Biochemist: A phenylalanine sits on a target loop, at the edge of a largely aromatic patch. The protein is a HigA-family addiction module antidote from Alphaproteobacteria, and its partner is a 93-residue minibinder.

Target: MLKSPITTDDLLPNPHPGAGFREDLFEAGDISIEETAAATGLSVNALNGFLDGTHRVDADFDLRFGRYFGFSKGFFLRLQNAYDLEEVQRAAGAEIDRIQPRVEHAA

Starting binder: MSLREELREFLRELREVARKSPDPRRAFVEELEEELDNVPDDREEEQIEWIAMFALIAVKQLAKSGAVSEERAEELAERLKELLKAVKAELSQ

Structure prediction before any mutation:
Amino acid sequence: MLKSPITTDDLLPNPHPGAGFREDLFEAGDISIEETAAATGLSVNALNGFLDGTHRVDADFDLRFGRYFGFSKGFFLRLQNAYDLEEVQRAAGAEIDRIQPRVEHAA
Amino acid sequence: MSLREELREFLRELREVARKSPDPRRAFVEELEEELDNVPDDREEEQIEWIAMFALIAVKQLAKSGAVSEERAEELAERLKELLKAVKAELSQ
Repeated sequence: MLKSPITTDDLLPNPHPGAGFREDLFEAGDISIEETAAATGLSVNALNGFLDGTHRVDADFDLRFGRYFGFSKGFFLRLQNAYDLEEVQRAAGAEIDRIQPRVEHAA
Repeated sequence: MSLREELREFLRELREVARKSPDPRRAFVEELEEELDNVPDDREEEQIEWIAMFALIAVKQLAKSGAVSEERAEELAERLKELLKAVKAELSQ
């Protein structure tokens, strides 16, 4: 491993959409995962996967989970989008940045 | 200052704290700000409670990632917990 001239922690961890919710929403708020599953129609497996980062937020998940907590449609989908964009930027950002835009420069 | 405005100012400060973070954390705070702006007047306290609880998650995530010191995160969390207490008191009436 290179002795980094910057540091080995230059990039902060990329938080998946469910990061922290198990501890800080369900446990801290005394909110049952089982009751949430029953009320939303999401499976306990889907909720646990969201909390662990192994289940992607899709439209069905967003609409059910978001409505239960009173958020606008697409709230959690937009978090998933932000996560996905950051993952790709980390993996291939330099290559992507070399793509020449086709759109004219606005004066 | 209303509870909504206190939370809005808190979220603006949190976004500034998050400006060096990866986009998902800053996006999370920005989405919470937008949700707060869209809260209907007749449901203000209940929805503010949920937004404030989600803001606490964002504070803890920033601390775990190192984007903010533990002392700063505790200060932010304390302010937010006091706001949550005030919101819950309004809801219990």

Structural biologist: That is target F71, and the binder approaches it with helices 2 and 3. All structures and binding changes here are computed, with no measurement to confirm them.

Biochemist: Each candidate puts replacements into the baseline, the best binder so far. Does P24→R/S65→Y do anything to binding?

Structural biologist: Not really, it's predicted to be neutral, so the baseline stays. In helix 2, arginine keeps the proline's contact with target P15 but loses A82 and E86. In helix 3, tyrosine trades target L12 for P13.

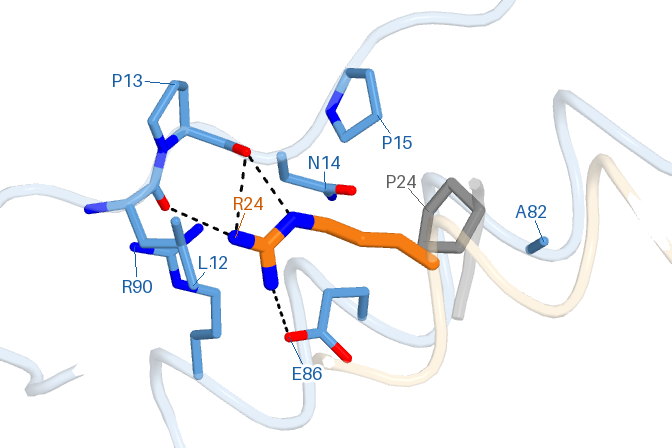
P24→R near target P15, A82 and E86, with the old side chain gray, the new one orange and target residues blue. The close-ups each come from a single predicted structure, whose polar contacts are dashed; the description keeps to bonds found in a majority of the models.

Biochemist: If the binder carried F54→Y/K60→R, would binding get stronger?

Structural biologist: No, it is predicted to weaken. In helix 3, the baseline's F54 lies against target F21, L25 and F71, and its K60 forms a salt bridge with target D24. The candidate has no reliable placement, but a hydroxyl may be costly in that oily patch.

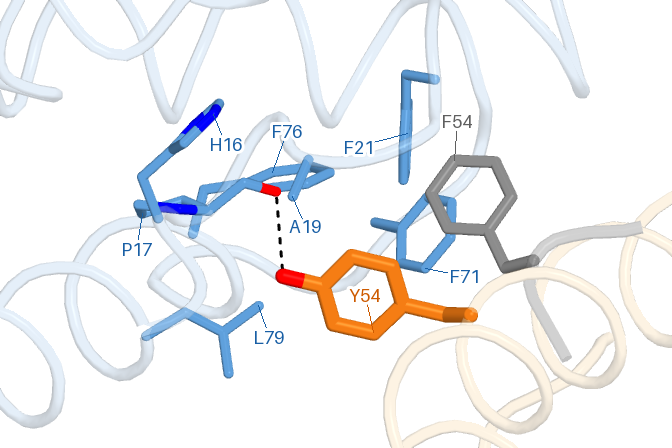
F54→Y with target F21, F71 and F76.

Biochemist: Is E31→Y/E35→K likely to gain or lose affinity?

Structural biologist: Likely to lose it. These helix 2 glutamates supply a salt bridge to target R78 and hydrogen bonds to target S72, respectively. The new arrangement is uncertain, though removing both acids plausibly sacrifices those links.

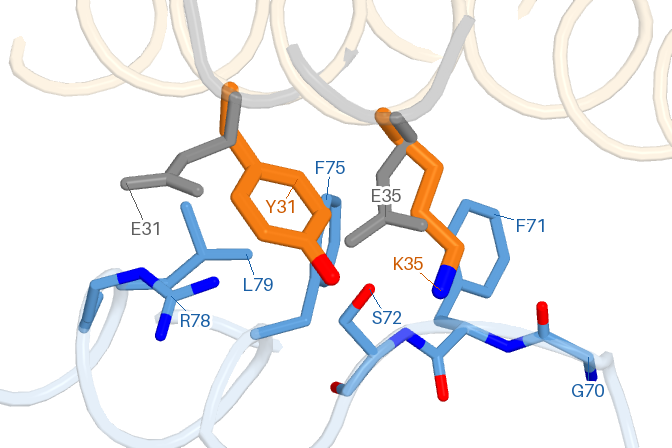
E31→Y/E35→K laid onto the baseline pose, near target S72, F75 and R78.

Biochemist: Explain what I57→Q/G66→A does.

Structural biologist: It impairs predicted binding. Binder I57 rests on target F21, D24 and L25, while G66, in a loop, only grazes target L12. No dependable pose emerges; glutamine may be too polar there, or the loop may need glycine's flexibility.

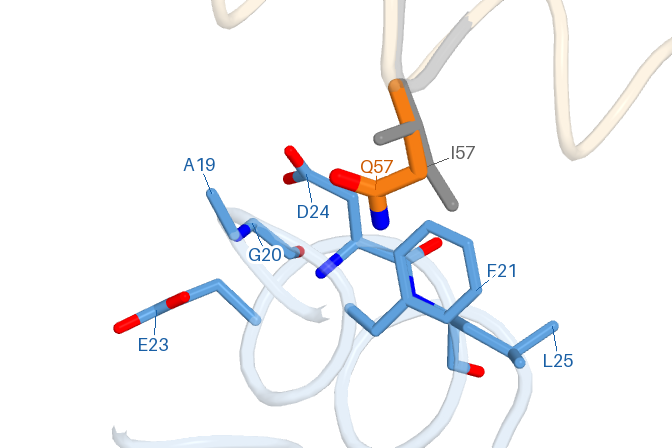
I57→Q laid onto the baseline pose, beside target F21, D24 and L25.

Biochemist: Does D23→T/F54→H affect binding?

Structural biologist: Yes, the model has it weakening. Threonine, at the start of helix 2, adds contact with target A82 and a hydrogen bond to E86, which aspartate hardly reaches. Histidine keeps target F21 and F71 but loses L25, and poorer hydrophobic burial may outweigh the additions.

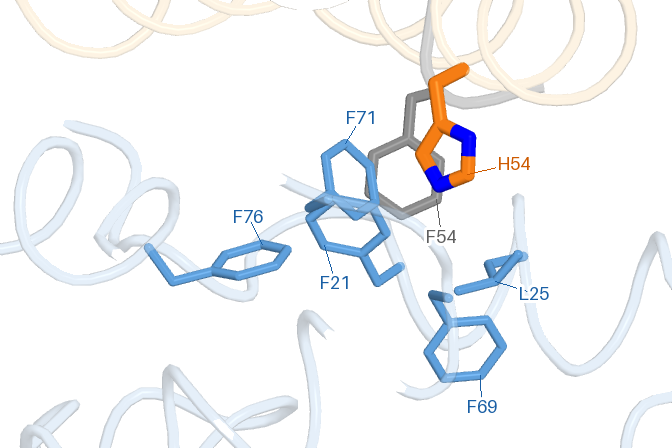
F54→H with target F21, L25 and F71.

Biochemist: Would P24→D/F54→Y make binding stronger?

Structural biologist: No, it is expected to weaken sharply. The candidate cannot be placed with confidence. It puts the hydroxyl at 54 again, and an acid where proline meets target P15, A82 and E86, so repulsion from E86 could add to the cost.

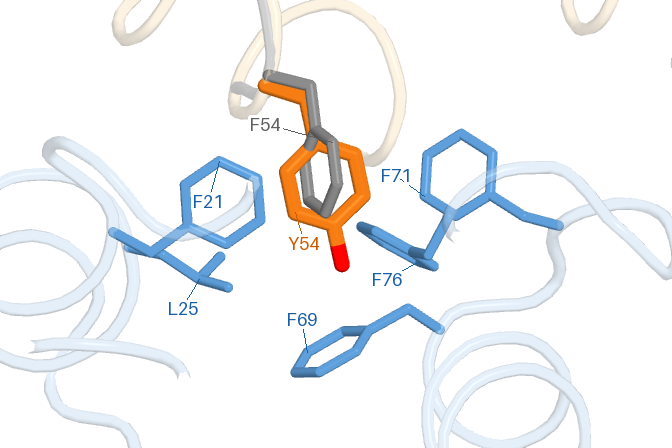
F54→Y laid onto the baseline pose, among target F21, L25 and F71.

Biochemist: Assess R25→K/E35→S for affinity.

Structural biologist: A loss is likely. Binder R25, in helix 2, leans on target P15, and E35 engages target F71, S72 and F75. The new contacts are unresolved, but serine lacks the carboxylate that bonds to S72, and lysine lacks arginine's flat tip.

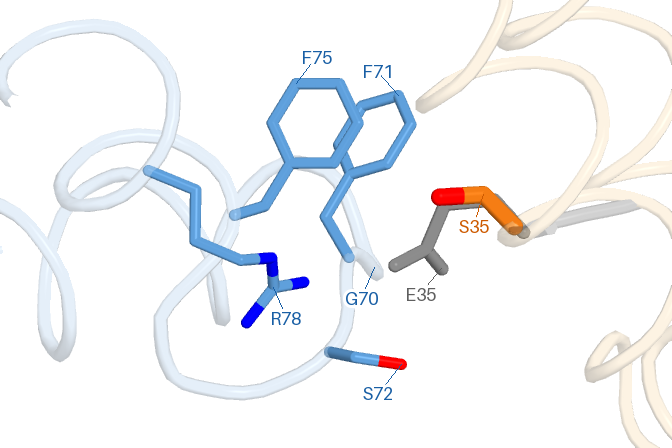
E35→S laid onto the baseline pose, near target F71, S72 and F75.

Biochemist: What does E35→D/L56→I do?

Structural biologist: It enhances predicted binding and becomes the baseline. The binder shifts: the shorter acid only brushes target G70, and binder E31 takes over the hydrogen bonds to S72. In helix 3, isoleucine meets target D24, whereas leucine has no steady partner. Binder R25 gains hydrogen bonds to target N14 and the P15 backbone. The benefit may come from the whole rearrangement.

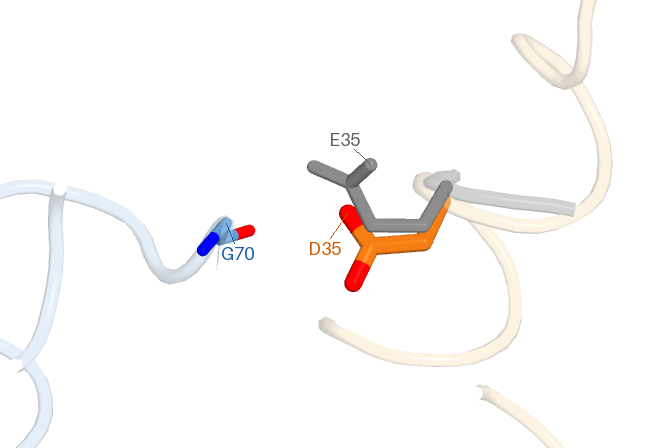
E35→D near target G70, with the old binder laid onto the new pose.

Biochemist: Does E31→L/M53→I change binding?

Structural biologist: Yes, it weakens it in the prediction. Leucine touches target F75, R78 and L79 but cannot make the hydrogen bonds to S72. In helix 3, isoleucine largely gives up methionine's contact with target L25, A28 and G29. The pose moves and binder R25 loses its hydrogen bonds, so several losses could contribute.

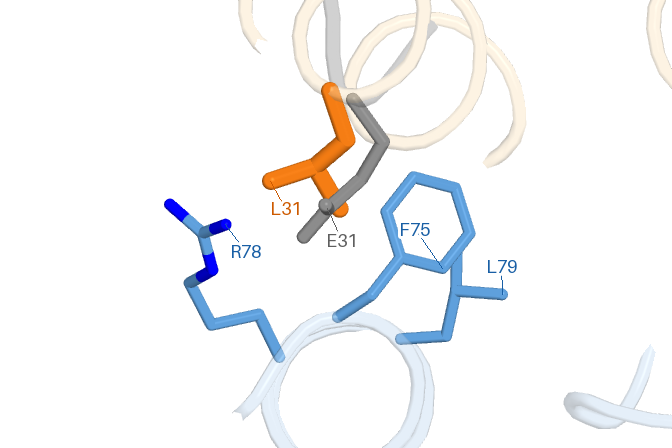
E31→L with target F75, R78 and L79, the old binder laid onto the new pose.

Biochemist: With R25→K/K64→R, would binding get stronger?

Structural biologist: No, the computed binding is much weaker. Position 64, in helix 3, touches target P15 either way. Lysine at 25 loses the hydrogen bonds to target N14 and P15 and the contact with L79, suggesting that arginine's guanidinium group matters in this pose.

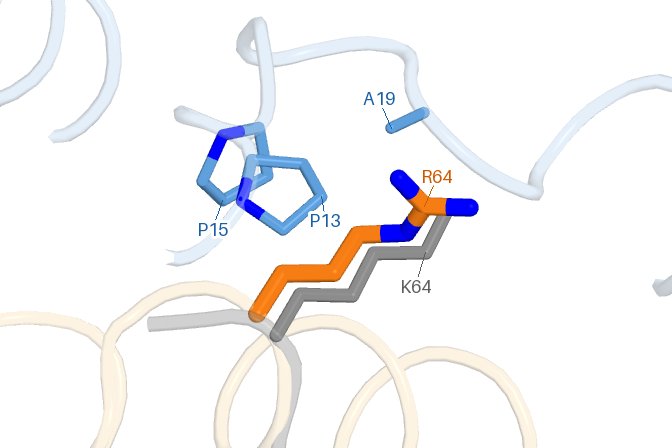
K64→R near target P13, P15 and A19.

Biochemist: Should Q61→W/G66→A gain or lose affinity?

Structural biologist: It is likely to lose a great deal. Binder Q61, in helix 3, hydrogen-bonds to the backbone of target P17 and A19. Bulky tryptophan may not fit against that loop, but the pose is unreliable and the glycine changes too.

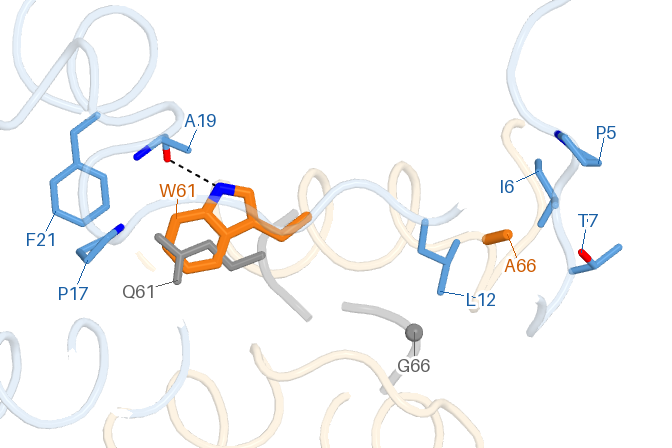
Q61→W/G66→A with target L12, P17, A19 and F21.

Biochemist: Explain the effect of F54→Y/G66→A.

Structural biologist: It severely impairs modelled binding, leaving no trustworthy pose. The baseline's F54 nestles among target F21, L25, F69 and F71, poor partners for a hydroxyl. Alanine at 66 is also suspect, and their effects cannot be separated.

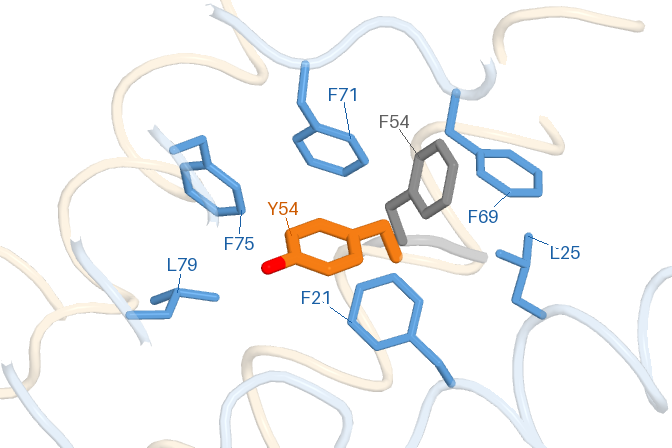
F54→Y laid onto the baseline pose, among target F21, L25, F69 and F71.

Biochemist: Does K64→I/S65→N do anything?

Structural biologist: Yes, it greatly weakens predicted binding. Both original residues touch target P15 from the end of helix 3. The candidate's placement is uncertain and the contacts offer no explanation, although both new residues favor helices less than lysine does.

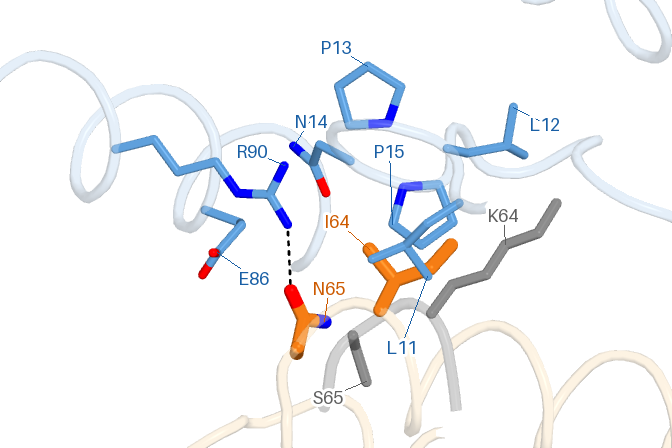
K64→I/S65→N near target P13, N14 and P15.

Biochemist: If the binder carried D23→P/E49→H, would it bind more strongly?

Structural biologist: Yes, much more strongly by prediction, and this is the new baseline. Proline meets target E86, where aspartate has no lasting contact; position 49 has no steady partner before or after. The binder shifts, bringing its P22 and P24 against target P15 while its R25 gives up the hydrogen bonds. Proline may brace the start of helix 2, and removing two acids may suit an acidic target surface.

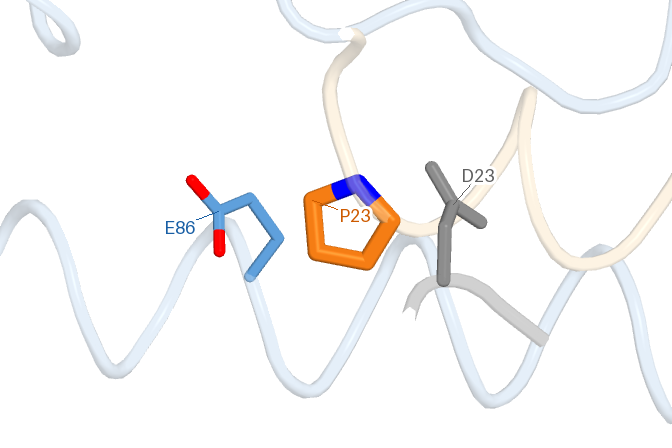
D23→P beside target E86.

Biochemist: Assess whether F54→H/I57→V gains or loses affinity.

Structural biologist: A large loss is likely. Histidine hydrogen-bonds to the target F69 backbone but abandons F21, L25 and F76, and the smaller valine loses target G20. The pose shifts as well. A polar bond seems poor compensation for hydrophobic burial.

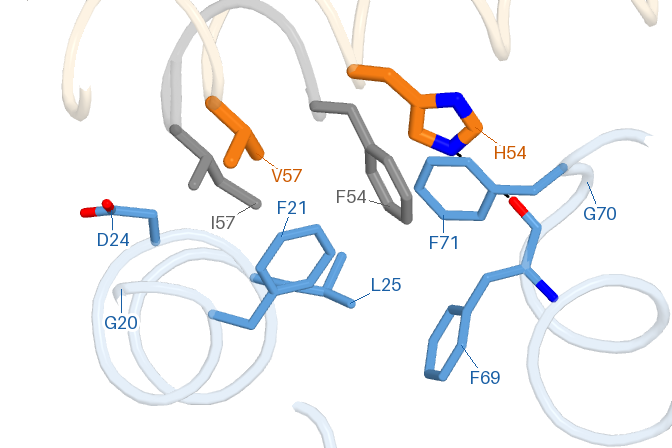
F54→H/I57→V with target G20, F21, L25, F69 and F71.

Biochemist: What does E31→Q/D35→Y do to binding?

Structural biologist: It is predicted to impair it greatly. In this baseline, binder E31 again pairs with target R78, and D35 hydrogen-bonds to target S72. Glutamine reduces the salt bridge to a hydrogen bond, while tyrosine leaves S72 for the target G70 backbone. Binder Q47 also loses its hold on G70. The acids appear hard to replace.

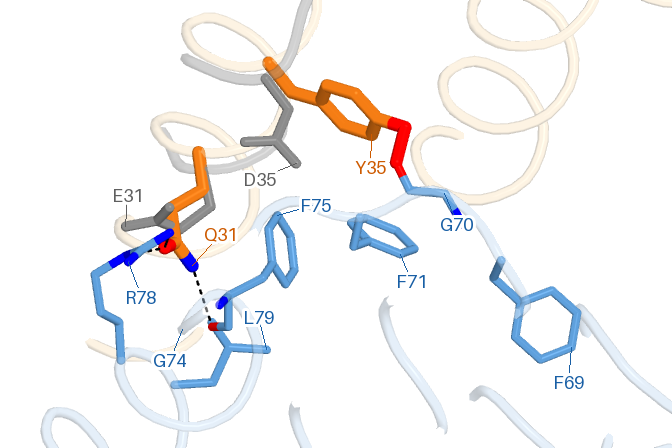
E31→Q/D35→Y with target G70, F71, F75 and R78.

Biochemist: Does P24→I/A27→V have any effect?

Structural biologist: Yes, it strengthens predicted binding and is carried forward. Isoleucine keeps target P15 and A82, loses Y83 and adds P17 and L79. One helical turn along, valine rests on A82, which alanine only skims. Together they probably fill this nonpolar surface more completely.

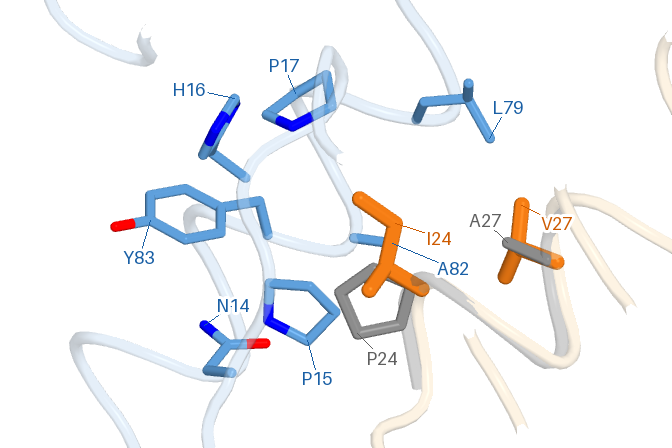
P24→I/A27→V with target P15, P17, L79 and A82.

Biochemist: Would V27→I/F54→Y strengthen binding?

Structural biologist: No, it is expected to weaken, so the baseline stands. Isoleucine adds contact with target L79. Tyrosine hydrogen-bonds to the target F69 backbone but loses F21, L25, F75 and F76, suggesting that the hydroxyl draws the ring out of its pocket.

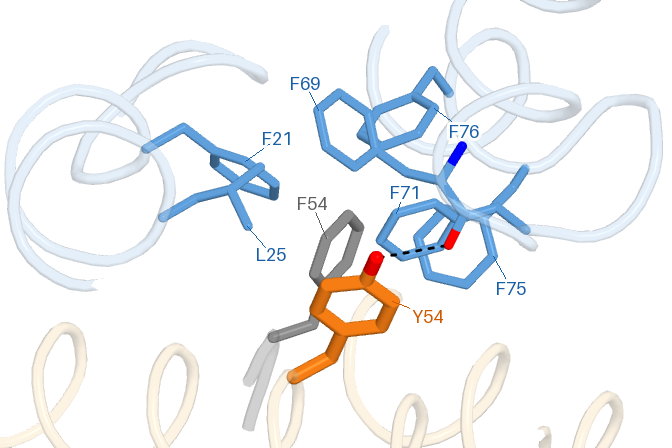
F54→Y among target F21, L25, F69, F71, F75 and F76.

Biochemist: Which design comes out best?

Structural biologist: The one carrying D23→P/P24→I/A27→V/E35→D/E49→H/L56→I. Its predicted binding is far better than the starting binder's, with a confidently modelled interface.

Final binder: MSLREELREFLRELREVARKSPPIRRVFVEELEEDLDNVPDDREEEQIHWIAMFAIIAVKQLAKSGAVSEERAEELAERLKELLKAVKAELSQ

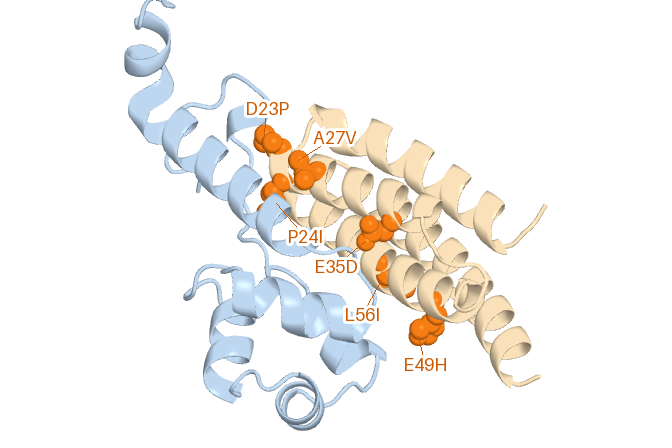
The final complex, with the target pale blue, the binder pale orange and side chains that differ from the start as orange spheres.

Biochemist: So what does this target want from a binder?

Structural biologist: The predictions favor a hydrophobic center, with binder F54 among target F21, L25, F69, F71, F75 and F76, supported by binder F28, L32, W50 and I57. They favor acids along its rim, binder E31 for target R78 and D35 for target S72. Near the start of helix 2, they favor proline at 23 and branched nonpolar side chains at 24 and 27, facing target P15, L79 and A82.

Every candidate with tyrosine or histidine at 54, or without an acid at 31 or 35, has weaker predicted binding, so those changes are best avoided. Keeping binder R25, Q61 and G66 also looks prudent. Because the replacements come in pairs, these preferences remain inferences, firmest for the plain phenyl ring at 54.